Researcher: How does a nanobody grip a surface that mixes acidic side chains, small hydrophobic ones and exposed backbone, where any polar group it buries needs a partner to replace water? That is the problem at this site on an AsnC family transcriptional regulator from Alphaproteobacteria.

The target is: MDPTNRRLLELLSENSRQSATALGKTLGLSRTAVQDRIAKLEYSGVIAGYTAVLNVQEEDIEALISVEILGRPCLPVLKSLKGLQGVIKVLSLAGAVDAVVWVKVPSTKALTQLVDKIAEDQRIGAVQSQVILNDL

The starting nanobody is: QVQLVESGGGLVQAGGSLRLSCTASGRTSNIYKMAWFRQAPGKEREFLATVNWSSGDTYYMDSVKGRFTISRDKGKNTVYLQMDSLKPEDTAVYYCTAYSKSDNYYSYWGQGTQVTVSS

In silico complex, binder last:
Amino acid sequence: MDPTNRRLLELLSENSRQSATALGKTLGLSRTAVQDRIAKLEYSGVIAGYTAVLNVQEEDIEALISVEILGRPCLPVLKSLKGLQGVIKVLSLAGAVDAVVWVKVPSTKALTQLVDKIAEDQRIGAVQSQVILNDL
Amino acid sequence: QVQLVESGGGLVQAGGSLRLSCTASGRTSNIYKMAWFRQAPGKEREFLATVNWSSGDTYYMDSVKGRFTISRDKGKNTVYLQMDSLKPEDTAVYYCTAYSKSDNYYSYWGQGTQVTVSS
């Protein structure tokens, strides 16, 4: 990746709402040259997308659910976990805990129901949930 | 507390069959699913098969699929392992275990029953 594109990506990572003109001033490029570079980075998939960082208090509960998987191969079990409502992310792990599932649910009752649903899978050997108290 | 008692182990010739039984007593209403594991000398404990207590749905590891059948009888609080086409490598101590809904893992284990398959 050329140094100009690397610097452009750094600037976009800090503030993706900068105008192509402002980016061009910083990079020594015309507005159209910046626009072309961004378009190519998006098309190639180097820029996978953009998101907003929100400062909104939510009442939802987040938790990490540790899972031991007895069935093999693990991948079909991991995919089934990823498809459950409330699951944000599934992390496949080495060691005694085979996966950690990050979940976001509206209540402790909903958390219990999700844990019970995970345990229904015959290939699951253990399930332990830990509520996230703070995200610092 | 749940107590599990296995029976039906023994000596059998290769190609033969055995049926293991495991009867649960105590607070059995907390059981969600039951399973069979085995442990051969010098090896780690191996998961074999499980049955959901309510639905009767089953799952088998590839090493025993097609040869072993797990089933349950809710009225007798009993789970079975029918073992067919036995091989010398099936020689092990077989353990019945129960998954506790409240603990969310296999928290109850029997003492085990020996199965020996001679060539």

Modeller: Every structure and every shift in binding here is predicted, not measured. Numbering runs sequentially along each chain, without an antibody scheme. Each design is compared with the best so far, called the parent.

Researcher: Binder T50, in CDR2, rests against target Q122. What does T50S do?

Modeller: It is expected to help, and becomes the parent. Serine forms a hydrogen bond to the backbone of target Q122. Removing threonine's methyl group probably lets the hydroxyl approach at a better angle.

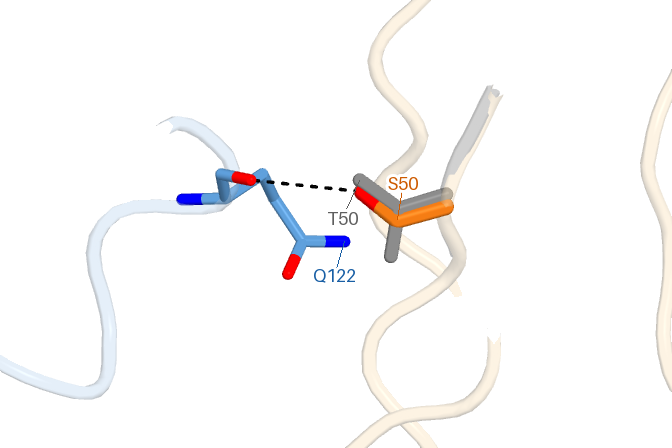
T50S beside target Q122, with the old side chain in gray, the new one in orange and the target in blue. Here and below, any dashes link polar atoms that lie close in one sampled model; the text goes by what most predictions agree on, which may be fewer bonds.

Researcher: What about S50D+K101N? S50 has that backbone bond, while K101 in CDR3 only grazes target D116.

Modeller: The design ranks far lower and is dropped. It has no reliable bound arrangement. Burying a carboxylate where the small hydroxyl sat could be costly, but the two changes cannot be separated.

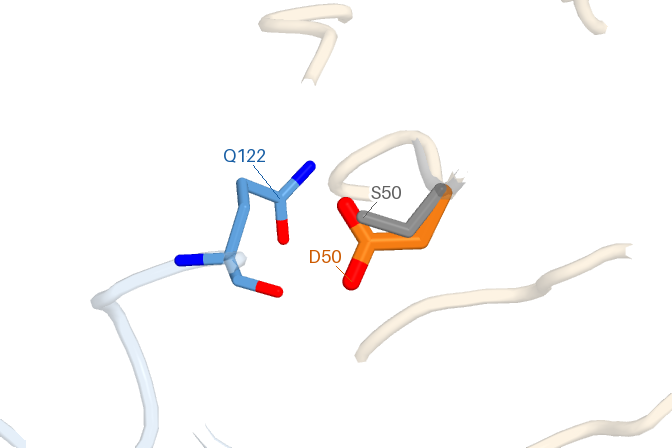
S50D near target Q122, with the variant laid onto the parent's pose.

Researcher: In CDR3, Y99 lies against target A119 and G125, and Y106 against target L70 and G125. How does Y99K+Y106D fare?

Modeller: It is predicted to diminish binding greatly, so both tyrosines stay. No convincing complex emerges. Charged groups are plausibly poor substitutes for rings covering a largely nonpolar patch, though either change could be responsible.

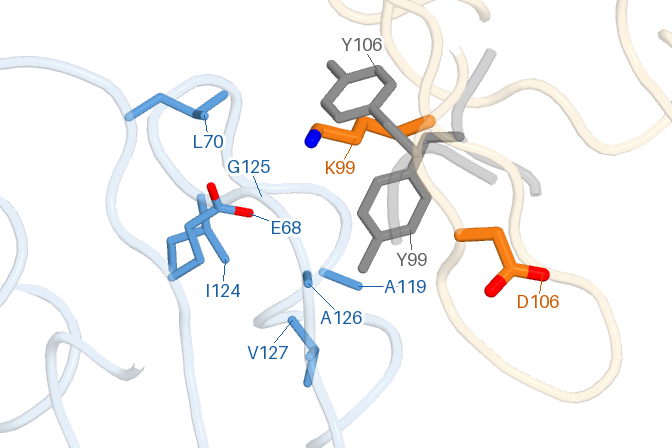
Y99K+Y106D among target residues including L70, A119 and G125.

Researcher: Y32 in CDR1 contacts target A119 and E120. What happens with Y32D?

Modeller: That is expected to hurt, and the parent stands. Aspartate hardly reaches target A119 and loses E120. It also brings negative charge near target D116 and E120, so repulsion may add to the lost packing.

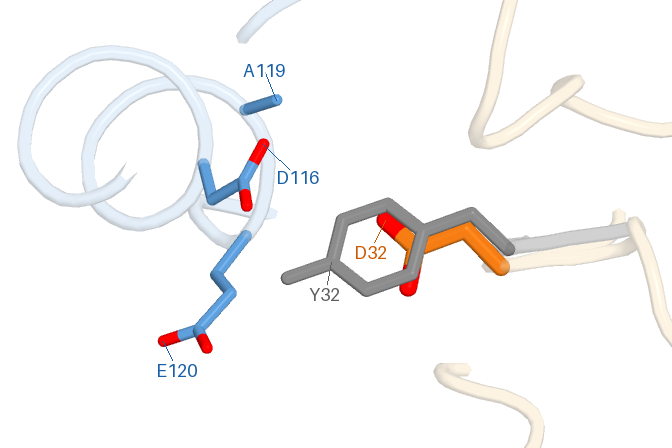
Y32D with target D116, A119 and E120.

Researcher: And Y32F+Y106R, which replaces that same ring along with the one covering target L70 and G125?

Modeller: It ranks about level with the parent and is not kept. F32 still meets target A119, but R106 finds no lasting partner. The binder shifts: its N104 loses a backbone bond to target V127, while its F47 and Y105 reach target G71 and V115, respectively. The gains may offset the losses.

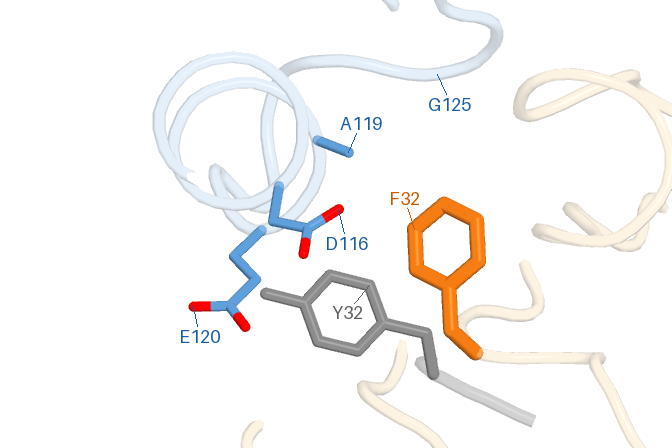
Y32F with target D116, A119, E120 and G125.

Researcher: What does Y99S do alone, replacing the ring over target A119 and G125?

Modeller: It is expected to hurt badly, so Y99 remains. The binder can no longer be placed with confidence. This single change shows that the position matters in the predictions, probably because a broad ring covers those small target residues in a way serine cannot.

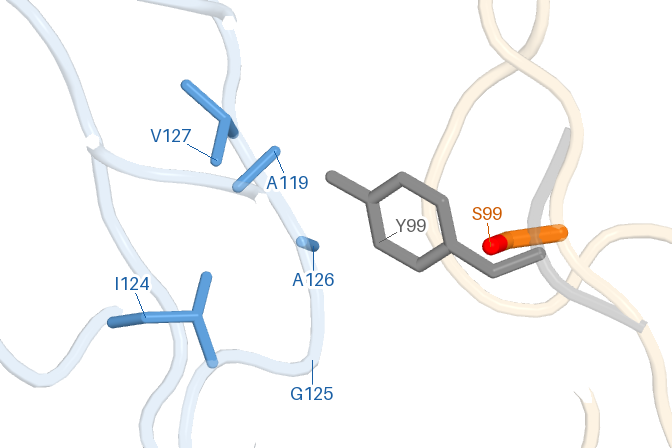
Y99S laid onto the parent's pose, near target A119 and I124 through V127.

Researcher: How about Y106I alone, at the tyrosine touching target L70 and G125?

Modeller: Predicted binding is essentially unchanged, and the parent stays. Isoleucine makes no consistent contact and the binder moves. Its Y32 leaves target A119 and E120, while its Y99 gains a hydrogen bond to target E68 and touches A126. The ring at 106 seems dispensable when the interface can rearrange.

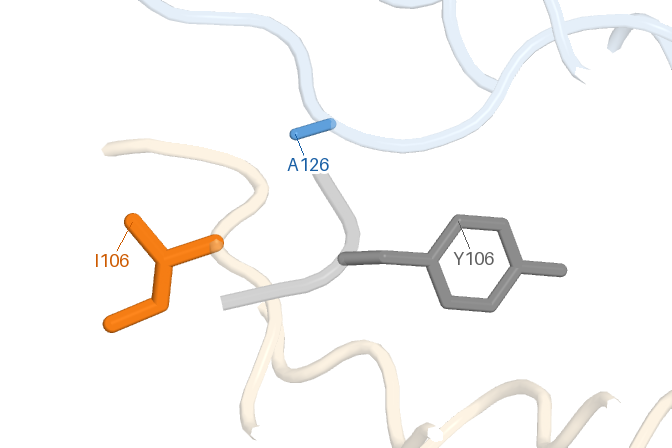
Y106I near target A126, with the parent laid onto the new pose.

Researcher: N52 in CDR2 just brushes target E120 and Q122, and Y105 in CDR3 sits on target A126. What comes of N52L+Y105R?

Modeller: The pair is predicted to boost binding, and both changes enter the parent. L52 presses against target Q122 and hydrogen-bonds to it through its own backbone. The binder's S50 side chain and V51 and T58 backbones also gain bonds to Q122, while R105 keeps the contact with target A126. Leucine may help seat the glutamine against CDR2, and arginine may suit the acidic neighbourhood, but neither can be credited alone.

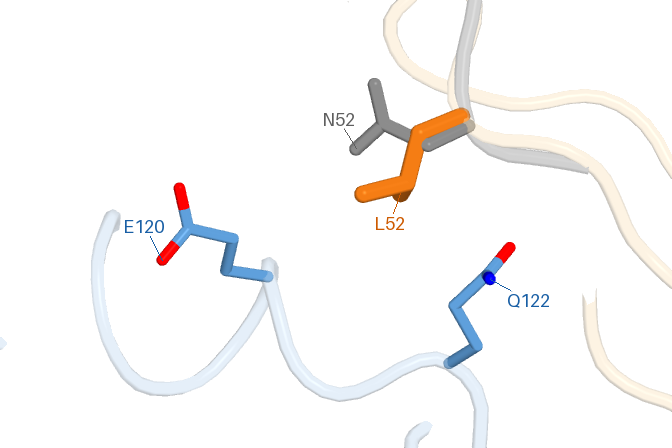
N52L beside target E120 and Q122.

Researcher: Binder N104 lies against target V127, and their backbones share a hydrogen bond. What about N104P?

Modeller: It ranks lower and is set aside. The backbone bond survives, presumably through proline's carbonyl, but the packing against V127 goes. Binder Y99 also loses target A119, and binder Y32 loses target E120. Proline's rigid ring may distort how CDR3 settles.

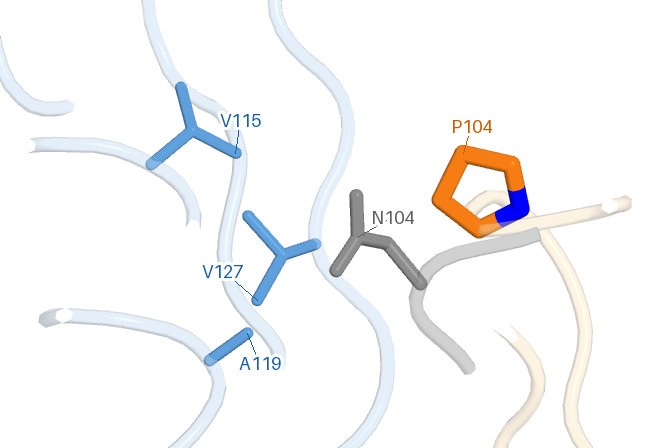
N104P with target V115, A119 and V127.

Researcher: Y59 in CDR2 leans on target Q122 and R123, and binder R105 on target A126. How does Y59F+R105P compare?

Modeller: It is predicted to diminish binding, so neither change is kept. F59 preserves the tyrosine's contacts, whereas P105 loses steady touch with the target and the binder repositions. That suggests proline, which restricts the backbone beside the target's strand, although a cost from the missing hydroxyl is not excluded.

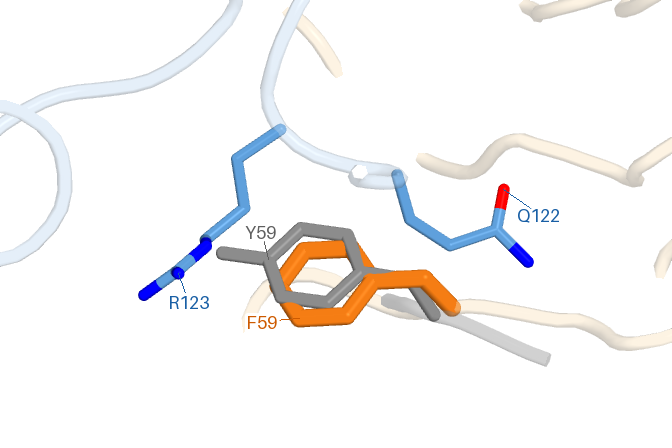
Y59F beside target Q122 and R123.

Researcher: K33 in CDR1 hydrogen-bonds to the backbone of target A119, D121 and I124, while binder L52 holds target Q122. What does K33L+L52S do?

Modeller: It ranks far below the parent, which stays. No dependable docking remains. Lysine's ammonium group suits a cluster of backbone carbonyls, and leucine's side chain can donate nothing to them. That is a likely cause, though shrinking L52 may contribute.

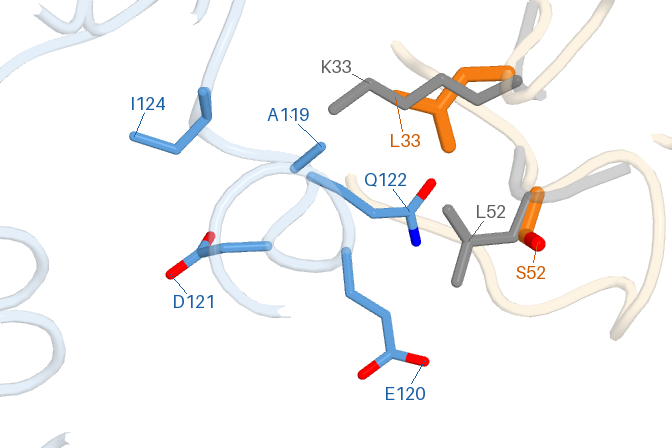
K33L+L52S laid onto the parent's pose, near target A119 through Q122 and I124.

Researcher: D57 in CDR2 bonds to target Q122 through its own backbone. And D57N?

Modeller: It is expected to make little difference, and D57 is retained. Asparagine makes the same bond, as is reasonable for a backbone contact. Binder V51, L52 and T58 lose backbone bonds to Q122 while S50 gains one, so the contacts do not fully explain the tie.

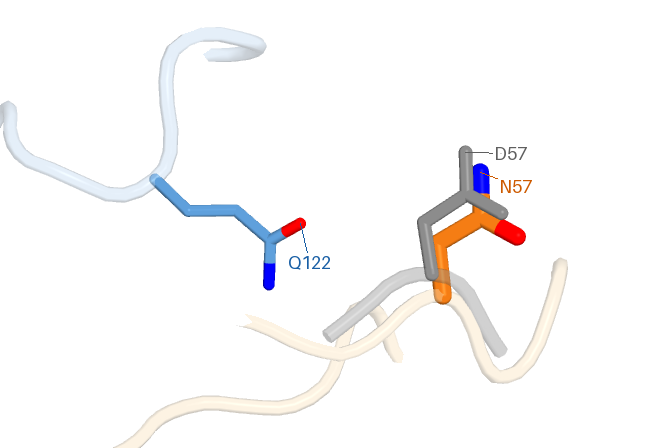
D57N beside target Q122.

Researcher: In this parent, N104 and Y106 pack and pair backbones with target V127 and G125, respectively. What happens with N104Q+Y106V?

Modeller: The design is expected to hurt and is not carried forward. The binder shifts, Q104 meets target Q128 instead, and V106 has no stable contact. Losing both backbone pairings may loosen CDR3. Earlier designs tolerate losing Y106, which casts some suspicion on N104Q without isolating it.

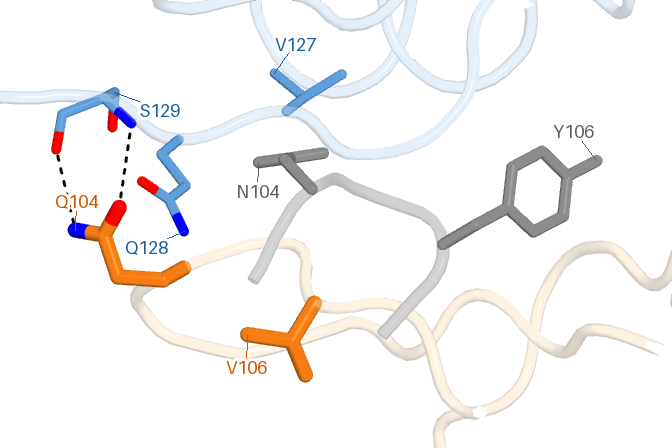
N104Q+Y106V near target V127, Q128 and S129, with the parent laid onto the new pose.

Researcher: Binder Y32 still rests on target A119 and E120. How does Y32K fare?

Modeller: It ranks higher and becomes the parent. Lysine keeps both contacts, probably through its long hydrocarbon stem. No salt bridge appears, but general attraction to the acidic helix would fit the series: aspartate ranks lower, the design containing phenylalanine ties, and lysine gains.

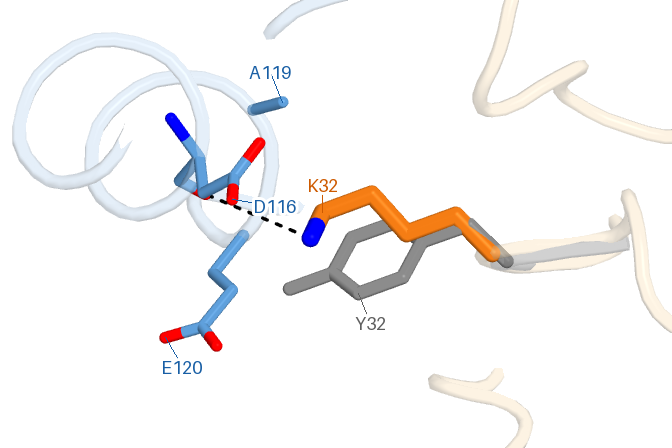
Y32K with target D116, A119 and E120.

Researcher: What about K33N+R105Y? K33 bonds to the target backbone at A119, D121 and I124, and R105 touches target A126.

Modeller: It is predicted to diminish binding sharply, and the parent is kept. N33 makes no lasting contact, and neighbouring K32 loses its packing, though it gains a bond to the backbone of target A119. Y105 sits on target A126 as in the starting design. The likelier cause is therefore K33N, since asparagine is shorter and uncharged, although the reversion at 105 may cost something too.

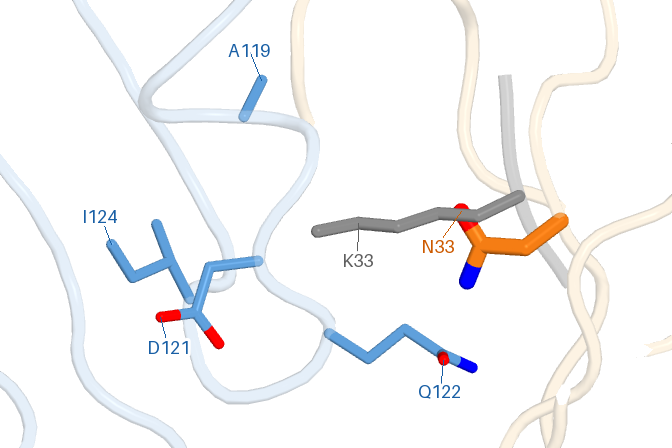
K33N with target A119, D121, Q122 and I124.

Researcher: S102 in CDR3 has no regular contact with the target. What does S102D do?

Modeller: It ranks about the same and is not adopted. Aspartate also stays clear of the target, so its charge probably remains in water.

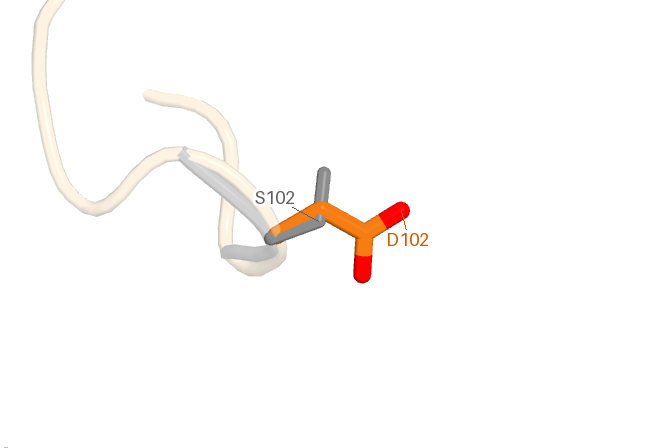
S102D, with no target residue close enough to be drawn.

Researcher: Which design is best overall?

Modeller: The one carrying Y32K+T50S+N52L+Y105R. It ranks far higher than the start, and its interface is predicted with confidence.

Its sequence is: QVQLVESGGGLVQAGGSLRLSCTASGRTSNIKKMAWFRQAPGKEREFLASVLWSSGDTYYMDSVKGRFTISRDKGKNTVYLQMDSLKPEDTAVYYCTAYSKSDNRYSYWGQGTQVTVSS

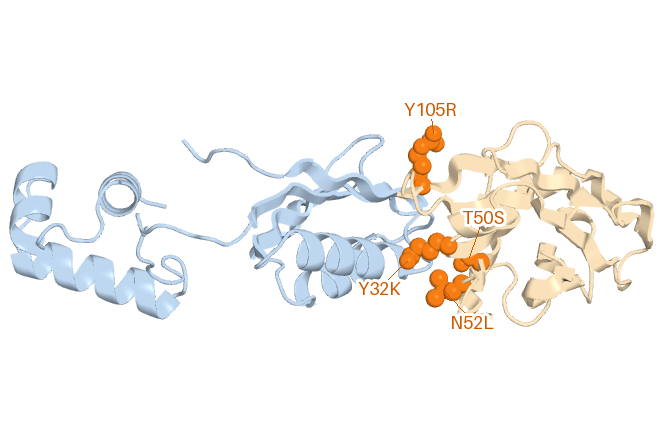
The whole final complex, with the target pale blue, the binder pale orange and the side chains of Y32K+T50S+N52L+Y105R as orange spheres.

Researcher: What does this target want from a binder?

Modeller: The predictions favor lysine at binder position 33 to meet the target backbone at A119, D121 and I124, although its replacements all come in pairs. They favor tyrosine at 99 to cover target A119 and G125, and a long, positive side chain at 32 beside the acidic helix. Around target Q122, they favor a small hydroxyl at 50 and leucine at 52, the latter supported only together with arginine at 105.

CDR3 does best lying along target G125 to V127, with asparagine at 104, while framework F37 and F47 cover target L70. Binder positions 57, 102 and 106 tolerate some substitutions without gain. Avoid negative charge at 32 and probably 50, a small residue at 99, loss of the lysine at 33, and proline at 104 and probably 105.